# Minibinder design against a BRCT domain-containing protein from Clostridium thailandense

Target sequence: MRDGSKIKRNYEVDKEKREEDKARLELAKENIIENILENKSIVFTGDTLKSRVEMSELAIKYGGIVKSSVSKKTDILVVGENPGGKLSKAQELGIEILSEDEFLKLINRS

Starting binder: SISPAEEAEILEEVADMNIEDLEENLRDLNMLGYFPEYAQSPAFRAQYRYSLEELAKKRAEAAAQQ

Predicted complex (target, then binder):
């Protein structure tokens, strides 16, 4: 943790979780399965059934680049429940919007 | 380093976010920051810094309106 949010109730638990997340994402980059998302910029928003780390892992495994905010360079916004302002921004910019299920079908059906 | 135009775009994007969007944005930036290529990017660093500053600003504004 590099910012003010690093002060958490249980340092050892948070450190272990953080290290696990890092390892999953690094492994995903090393094990790209198919390049179905080849260099496409993907943003996630809202509550999805799979965790944000799991969704990001899948995007990376299929060649995608995960970003945190929507811009005109964004190729896909994947929308879960209660998406907030990222959805409105993507609609304004004409960005492709997919549900969690649509995203999963995209990468599993190439 | 980022250009003044890139900086202005990031500032505008961040300013348009409400507290919930900023919290989501920072959670994603924290996760992505585990990768060196993200953490070393000037655009990533700017997004992170400006998001922290804007969240603090909006939280203070919300507290002042109660």
């Amino acid at each position: 943790m590099r910012d003010g949010s690093k002060i958490k109730r249980n340092y050892e638990v948070d450190k272990e979780k953080r290290e696990e997340d890092k390892a999953r994402l690094e492994l995903a980059k090393e094990n790209i399965i198919e390049n179905i998302l080849e260099n496409k910029s993907i943003v996630f928003t809202g509550d999805t059934l799979k965790s944000r780390v799991e969704m990001s892992e899948l995007a990376i495994k299929y060649g995608g680049i995960v970003k945190s905010s929507v811009s005109k360079k964004t190729d896909i916004l994947v929308v879960g429940e209660n998406p907030g302002g990222k959805l409105s921004k993507a609609q304004e910019l004409g960005i492709e919007i997919l549900s969690e299920d649509e995203f999963l079908k995209l990468i599993n059906r190439s | 380093s980022i250009s003044p135009a890139e900086e202005a775009e990031i500032l505008e994007e961040v300013a348009d976010m409400n507290i919930e969007d900023l919290e989501e944005n920072l959670r994603d930036l924290n996760m992505l920051g585990y990768f060196p290529e993200y953490a070393q990017s000037p655009a990533f660093r700017a997004q992170y810094r400006y998001s922290l500053e804007e969240l603090a600003k909006k939280r203070a504004e919300a507290a002042a309106q109660q």

All structures and outcomes here come from computational prediction, and none has been measured.

## 1. Glu24 to Phe

Introduced into this binder, Glu24 to Phe is a large predicted setback for binding. In helix 2, Glu24 hydrogen-bonds to the target's Thr45 and Gly46 backbone and forms salt bridges with its Arg52 and Lys86. A phenyl ring can supply none of these, which may be why no reliable complex emerges.

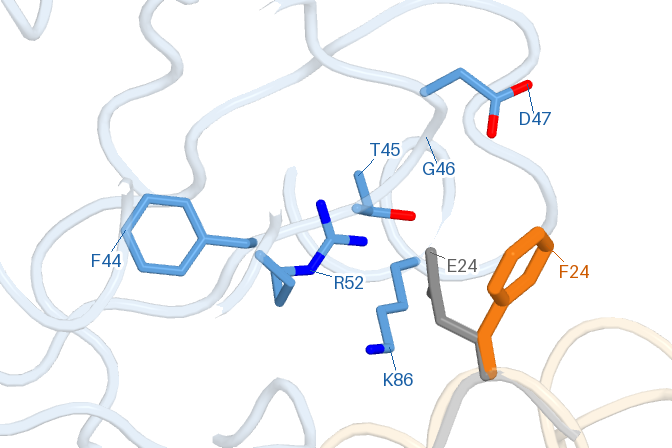
Glu24 to Phe near Thr45, Arg52 and Lys86, with the old side chain gray, the new one orange and target residues blue. These views use one predicted model apiece and draw its polar contacts as dashes; only those that persist from model to model count as bonds in the text.

## 2. Met31 to Tyr

It would seem that Met31 to Tyr leaves predicted affinity about where it was. Met31, in helix 2, lies against the target's Leu25, Arg52, Val53 and Ser56. Tyrosine keeps Val53 and Ser56 and adds a hydrogen bond to target Glu57, perhaps offsetting the lost packing. The incumbent stays.

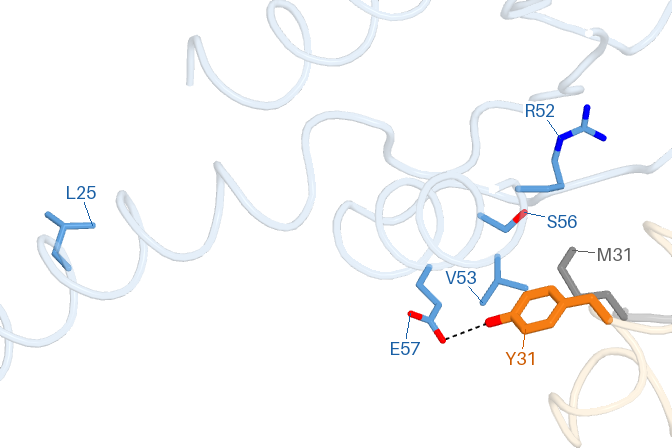
Met31 to Tyr, with target Leu25, Val53, Ser56 and Glu57.

## 3. Asp28 to His, Asn30 to His

Together, these helix 2 edits hurt modelled binding badly, leaving no dependable placement. Asp28 pairs with the target's Arg52 and Lys86, whereas Asn30 has no stable contact. Losing the negative charge is the likelier cause, though neither edit is tested alone.

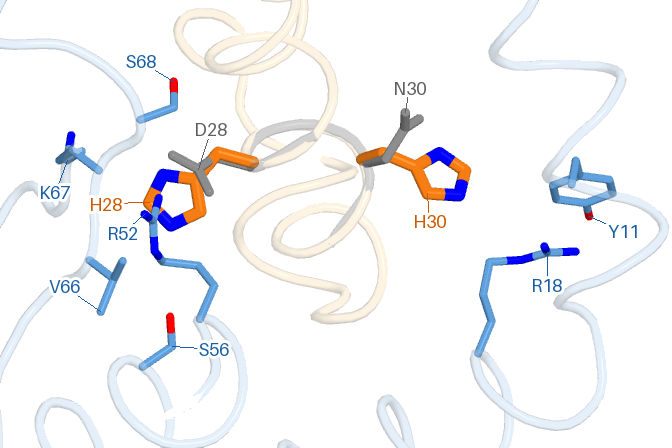
Asp28 to His and Asn30 to His, with target Arg18, Arg52 and Ser68.

## 4. Asp21 to Asn, Asp28 to Asn

With this pair introduced, predicted affinity falls sharply, and the complex becomes uncertain. In the incumbent, Asp21 hydrogen-bonds to the backbone of target Gly85. Asparagine preserves the size of each aspartate but removes its charge, suggesting that shape alone is insufficient beside the target's Arg52 and Lys86.

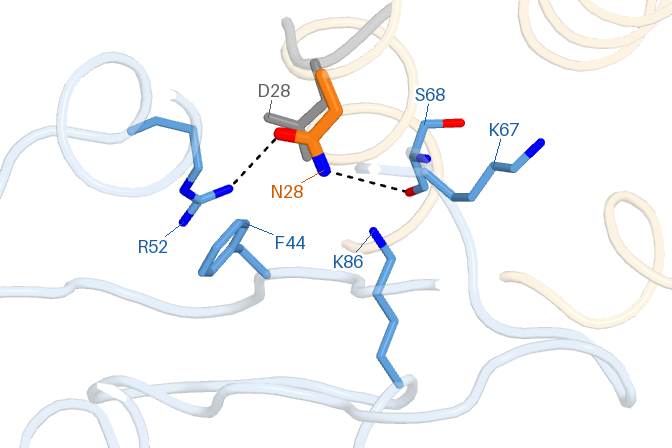
Asp28 to Asn, with target Arg52, Ser68 and Lys86.

## 5. Asn25 to Gly, Tyr48 to Phe

This candidate is a setback for predicted binding. Glycine gives up Asn25's hydrogen bond to target Ser68 and may loosen helix 2. Phe48, in helix 4, meets target Ile7, but the binder shifts, losing hydrogen bonds from Tyr38 to the target's Val66 backbone and from Gln47 to its Ser69. Either edit could be responsible.

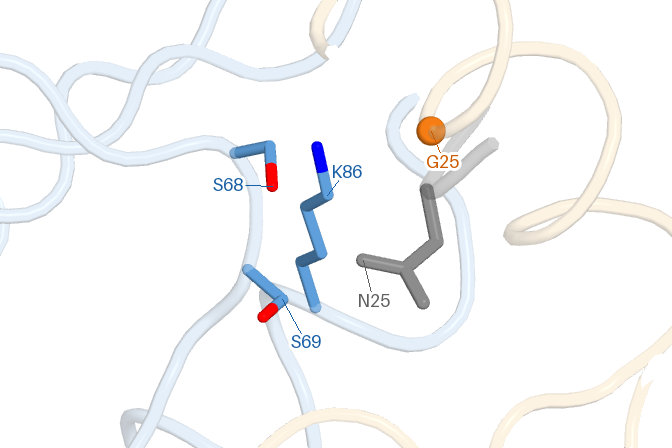
Asn25 to Gly, with target Ser68, Ser69 and Lys86.

## 6. Asp16 to Ala, Glu24 to Arg, Ala39 to Leu, Tyr48 to Trp

These edits appear to leave computed affinity far lower, with no convincing complex. Asp16 only grazes target Lys89, and Ala39 and Tyr48 make no lasting contact. Suspicion therefore falls on Arg24, which would bring positive charge toward the target's Arg52 and Lys86.

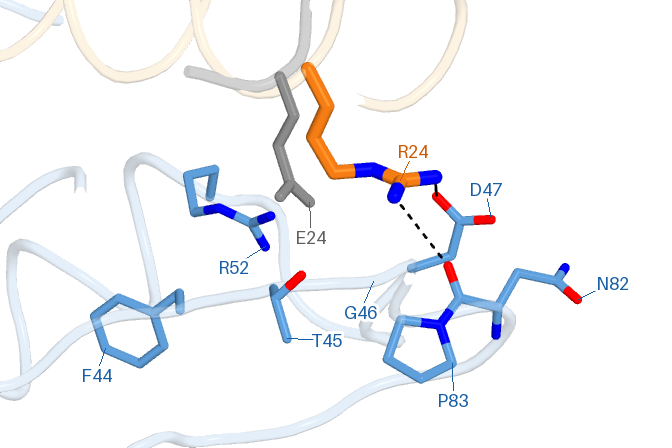
Glu24 to Arg, with target Thr45, Gly46 and Arg52.

## 7. Glu24 to Ala

Glu24 to Ala hurts predicted binding. The complex survives, but alanine cannot reach the target's Thr45, Gly46, Arg52 or Lys86. Since it adds no bulk, the loss suggests that glutamate's polar contacts matter in themselves.

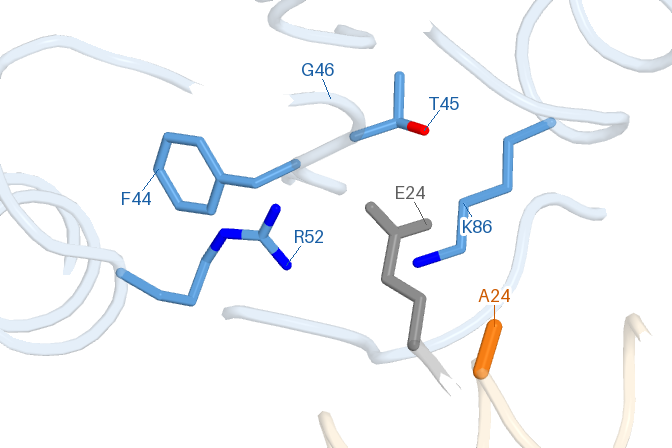
Glu24 to Ala, with target Thr45, Gly46, Arg52 and Lys86.

## 8. Glu13 to Ile, Glu20 to His

With these edits introduced, predicted affinity rises. Ile13, in helix 1, brushes the target's Ser69, Val70 and Ser71 much as glutamate does, but no longer reaches Lys89. His20, in helix 2, gains light contact with the target's loop from Asn82 to Gly84. Such faint contacts do not explain the gain or assign it to either edit. This candidate becomes the incumbent.

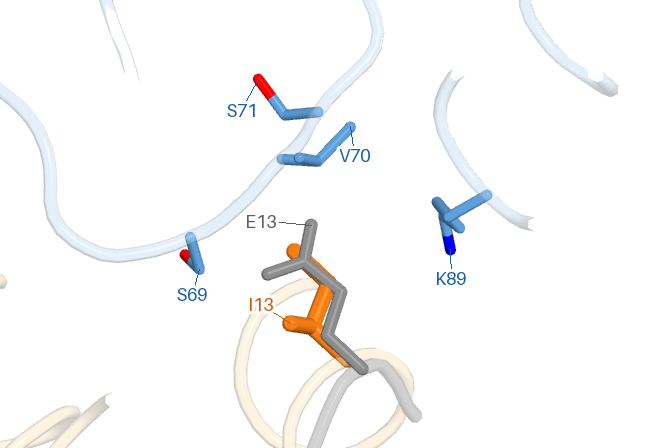
Glu13 to Ile, with target Ser69, Val70, Ser71 and Lys89.

## 9. Phe35 to Leu

Phe35 to Leu is a large improvement in modelled binding. From the loop after helix 2, phenylalanine spans the target's Leu25, Glu26, Lys29 and Ile60, while leucine keeps only Leu25 and Glu26. Meanwhile, binder Asp28 gains packing against target Arg52, and binder Tyr34 against target Arg18. The smaller side chain may let its neighbours seat better. The edit is carried forward.

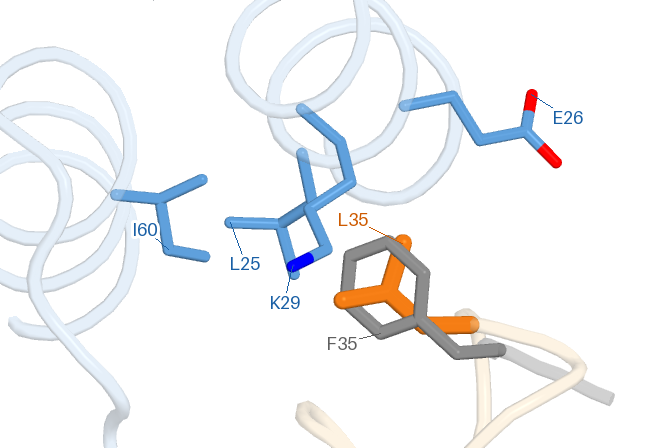
Phe35 to Leu, with target Leu25, Glu26, Lys29 and Ile60.

## 10. Leu29 to Met, Gly33 to Ala, Gln40 to Glu, Arg45 to Gln

This set seems to leave predicted affinity higher. Met29 touches target Ser68 more lightly than leucine does, and the other edited positions make no consistent contact. Elsewhere, binder Met17 settles against target Ser69 and binder Asp21 against target Gly85 and Lys86, although Asp28 loses its salt bridge to Lys86. Alanine may stabilize helix 2, but no edit is isolated. All four enter the incumbent.

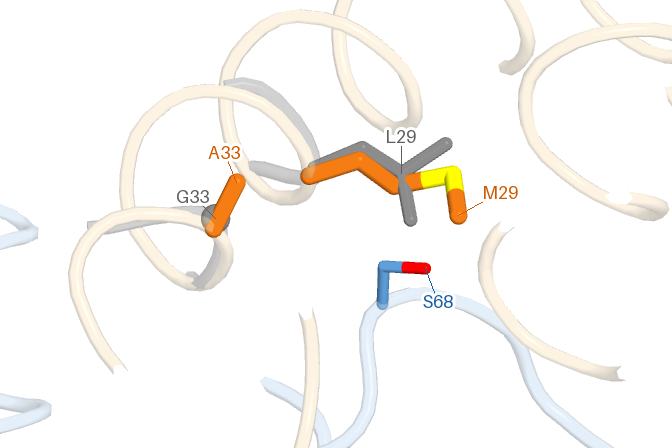
Leu29 to Met and Gly33 to Ala, with target Ser68.

## 11. Ile13 to Trp, Tyr34 to Gln

These edits hurt computed binding severely. Ile13 now rests on target Ser71, whereas tryptophan lies on Ser69, and binder Met17 loses its contact there. Gln34 keeps target Lys22 but trades target Asp21 for Arg18. Binder Asp16 also loses a salt bridge to target Lys89. Crowding by tryptophan and loss of the tyrosine ring are both plausible causes.

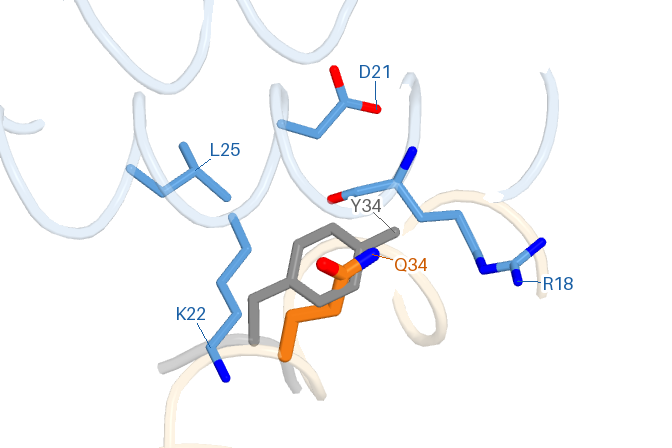
Tyr34 to Gln, with target Arg18, Asp21 and Lys22.

## 12. Ile13 to His

With Ile13 to His introduced, predicted affinity falls. Histidine adds hydrogen bonds to the target's Ser69 and Lys89 but leaves Ser71. Binder Met17 again comes off Ser69, and binder Asp21 off target Lys86. The new bonds apparently do not repay the lost packing.

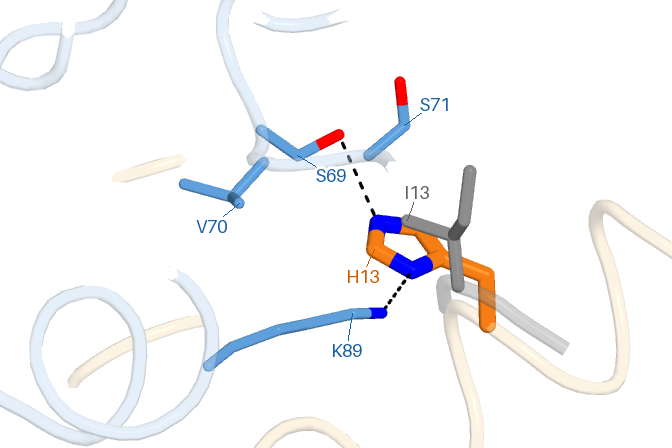
Ile13 to His, with target Ser69, Ser71 and Lys89.

## 13. Glu24 to Lys

Glu24 to Lys is a major setback for predicted binding. Lysine loses glutamate's whole polar network and merely skims target Asn82. Repulsion from the target's Arg52 and Lys86 probably adds to a loss that even alanine incurs.

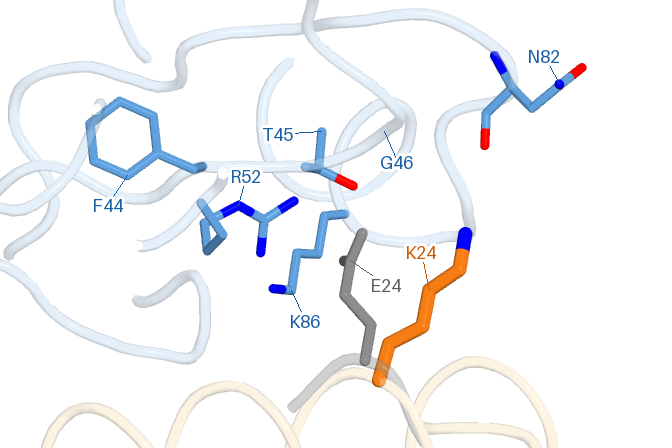
Glu24 to Lys, with target Thr45, Arg52, Asn82 and Lys86.

## 14. Glu9 to Pro, Ile13 to Tyr, Glu24 to Phe, Leu35 to Phe

This combination leaves modelled affinity much lower, with no trustworthy placement. Phe24 and Phe35 have each fared far worse than the residues they replace. Proline may also distort helix 1, where Glu9 grazes target Lys73, and Tyr13 puts a ring where isoleucine fits against target Ser71. Their shares cannot be separated.

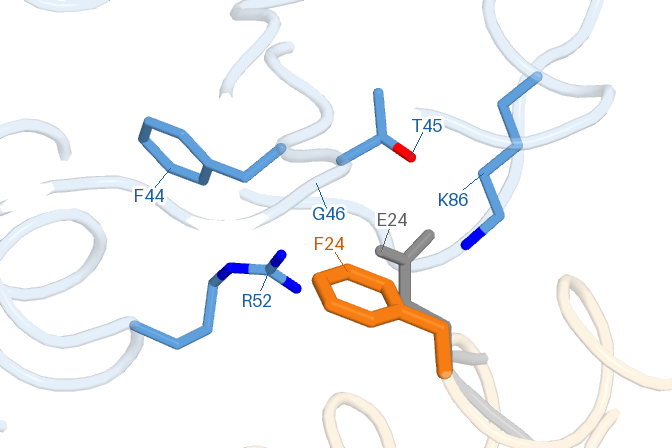
Glu24 to Phe laid onto the earlier design's pose, with target Thr45, Arg52 and Lys86.

## 15. Asp28 to Leu, Leu32 to Thr, Leu35 to Ile, Glu37 to Gln

These edits greatly hurt predicted binding, and the binder finds no clear position. They remove the charges that pair Asp28 with target Arg52 and Glu37, in helix 3, with target Lys29. Threonine also shortens the side chain that covers the target's Val66 and Lys67, and isoleucine reshapes the one on its Leu25. Any of these could contribute.

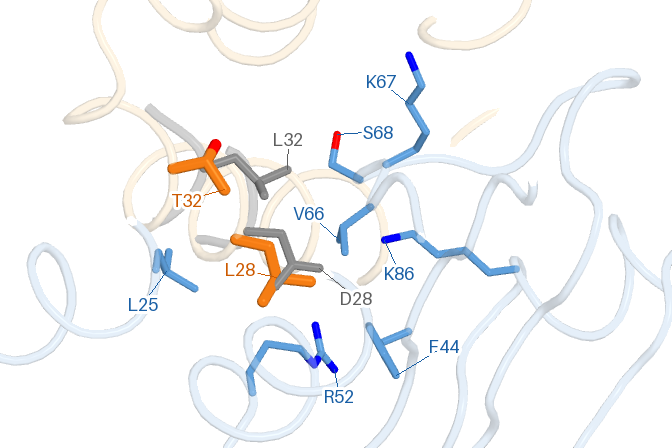
Asp28 to Leu and Leu32 to Thr laid onto the earlier design's pose, with target Arg52, Val66 and Lys67.

## 16. Met31 to Asp, Tyr38 to Leu

With this pair introduced, computed affinity drops. Asp31 keeps only target Val53 from methionine's patch and brings a like charge near the target's Asp21. Leu38, in helix 3, loses tyrosine's packing on target Val66 and the hydrogen bond to its backbone. Both changes look costly.

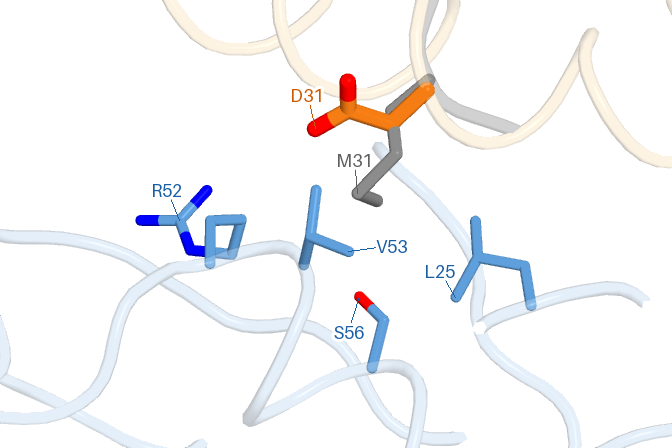
Met31 to Asp, with target Leu25, Arg52, Val53 and Ser56.

## 17. Ile13 to Ser, His20 to Tyr, Asp28 to Glu, Tyr38 to Trp

This candidate is a large predicted setback. Glu28 preserves the salt bridge to target Arg52, and Tyr20 gains a hydrogen bond to the target's Asn82 backbone. However, Ser13 loses target Ser71, and Trp38 exchanges target Val66 for Ile65. Binder Asp16 and Met17 also lose their partners. These losses may outweigh the gains, though no single edit can be blamed.

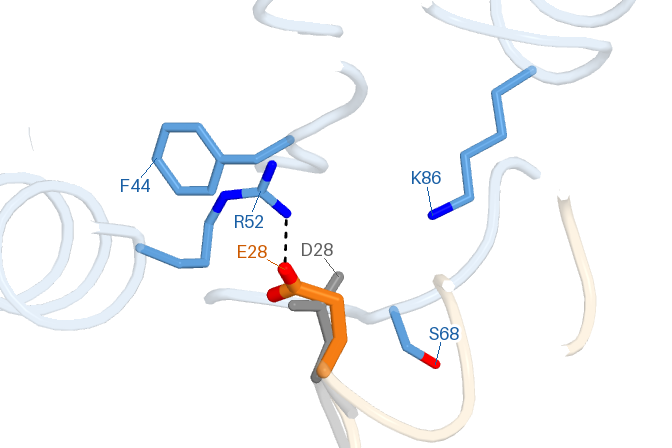
Asp28 to Glu, with target Arg52, Ser68 and Lys86.

## The final incumbent

Candidate 10 is the best design, with a confidently modelled interface and far better predicted binding than the start. It carries Ile13, His20, Met29, Ala33, Leu35, Glu40 and Gln45.

Final binder: SISPAEEAEILEIVADMNIHDLEENLRDMNMLAYLPEYAESPAFQAQYRYSLEELAKKRAEAAAQQ

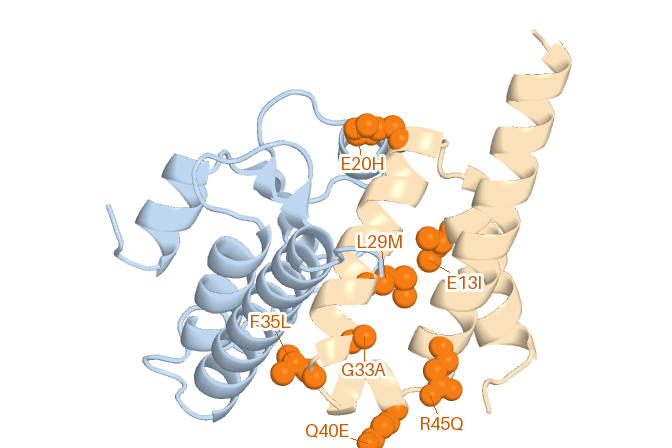
The final complex, with the target pale blue, the binder pale orange and side chains that differ from the start as orange spheres.

## What this target wants

The predictions favor an acidic face on binder helix 2. Glu24 is the best-supported anchor, engaging the target's Thr45, Gly46, Arg52 and Lys86. Asp28 beside target Arg52 and Asp21 at target Gly85 also appear important, though they are edited only in combinations.

Around these charges, the predictions favor moderately sized nonpolar side chains: Leu35 on target Leu25, Ile13 on target Ser71, and Leu32 on target Val66 and Lys67. Position 31 accepts methionine or tyrosine. On less direct evidence, the hydrogen bonds from Asn25 to target Ser68 and from Tyr38 to the target's Val66 backbone are worth keeping.

The predictions argue against neutral or positive residues at binder positions 24 and 28, rings at 13, phenylalanine at 35 and probably an acid at 31. Extra contacts alone are a poor guide: His13 adds hydrogen bonds and lowers predicted affinity, while Leu35 touches less of the target and raises it.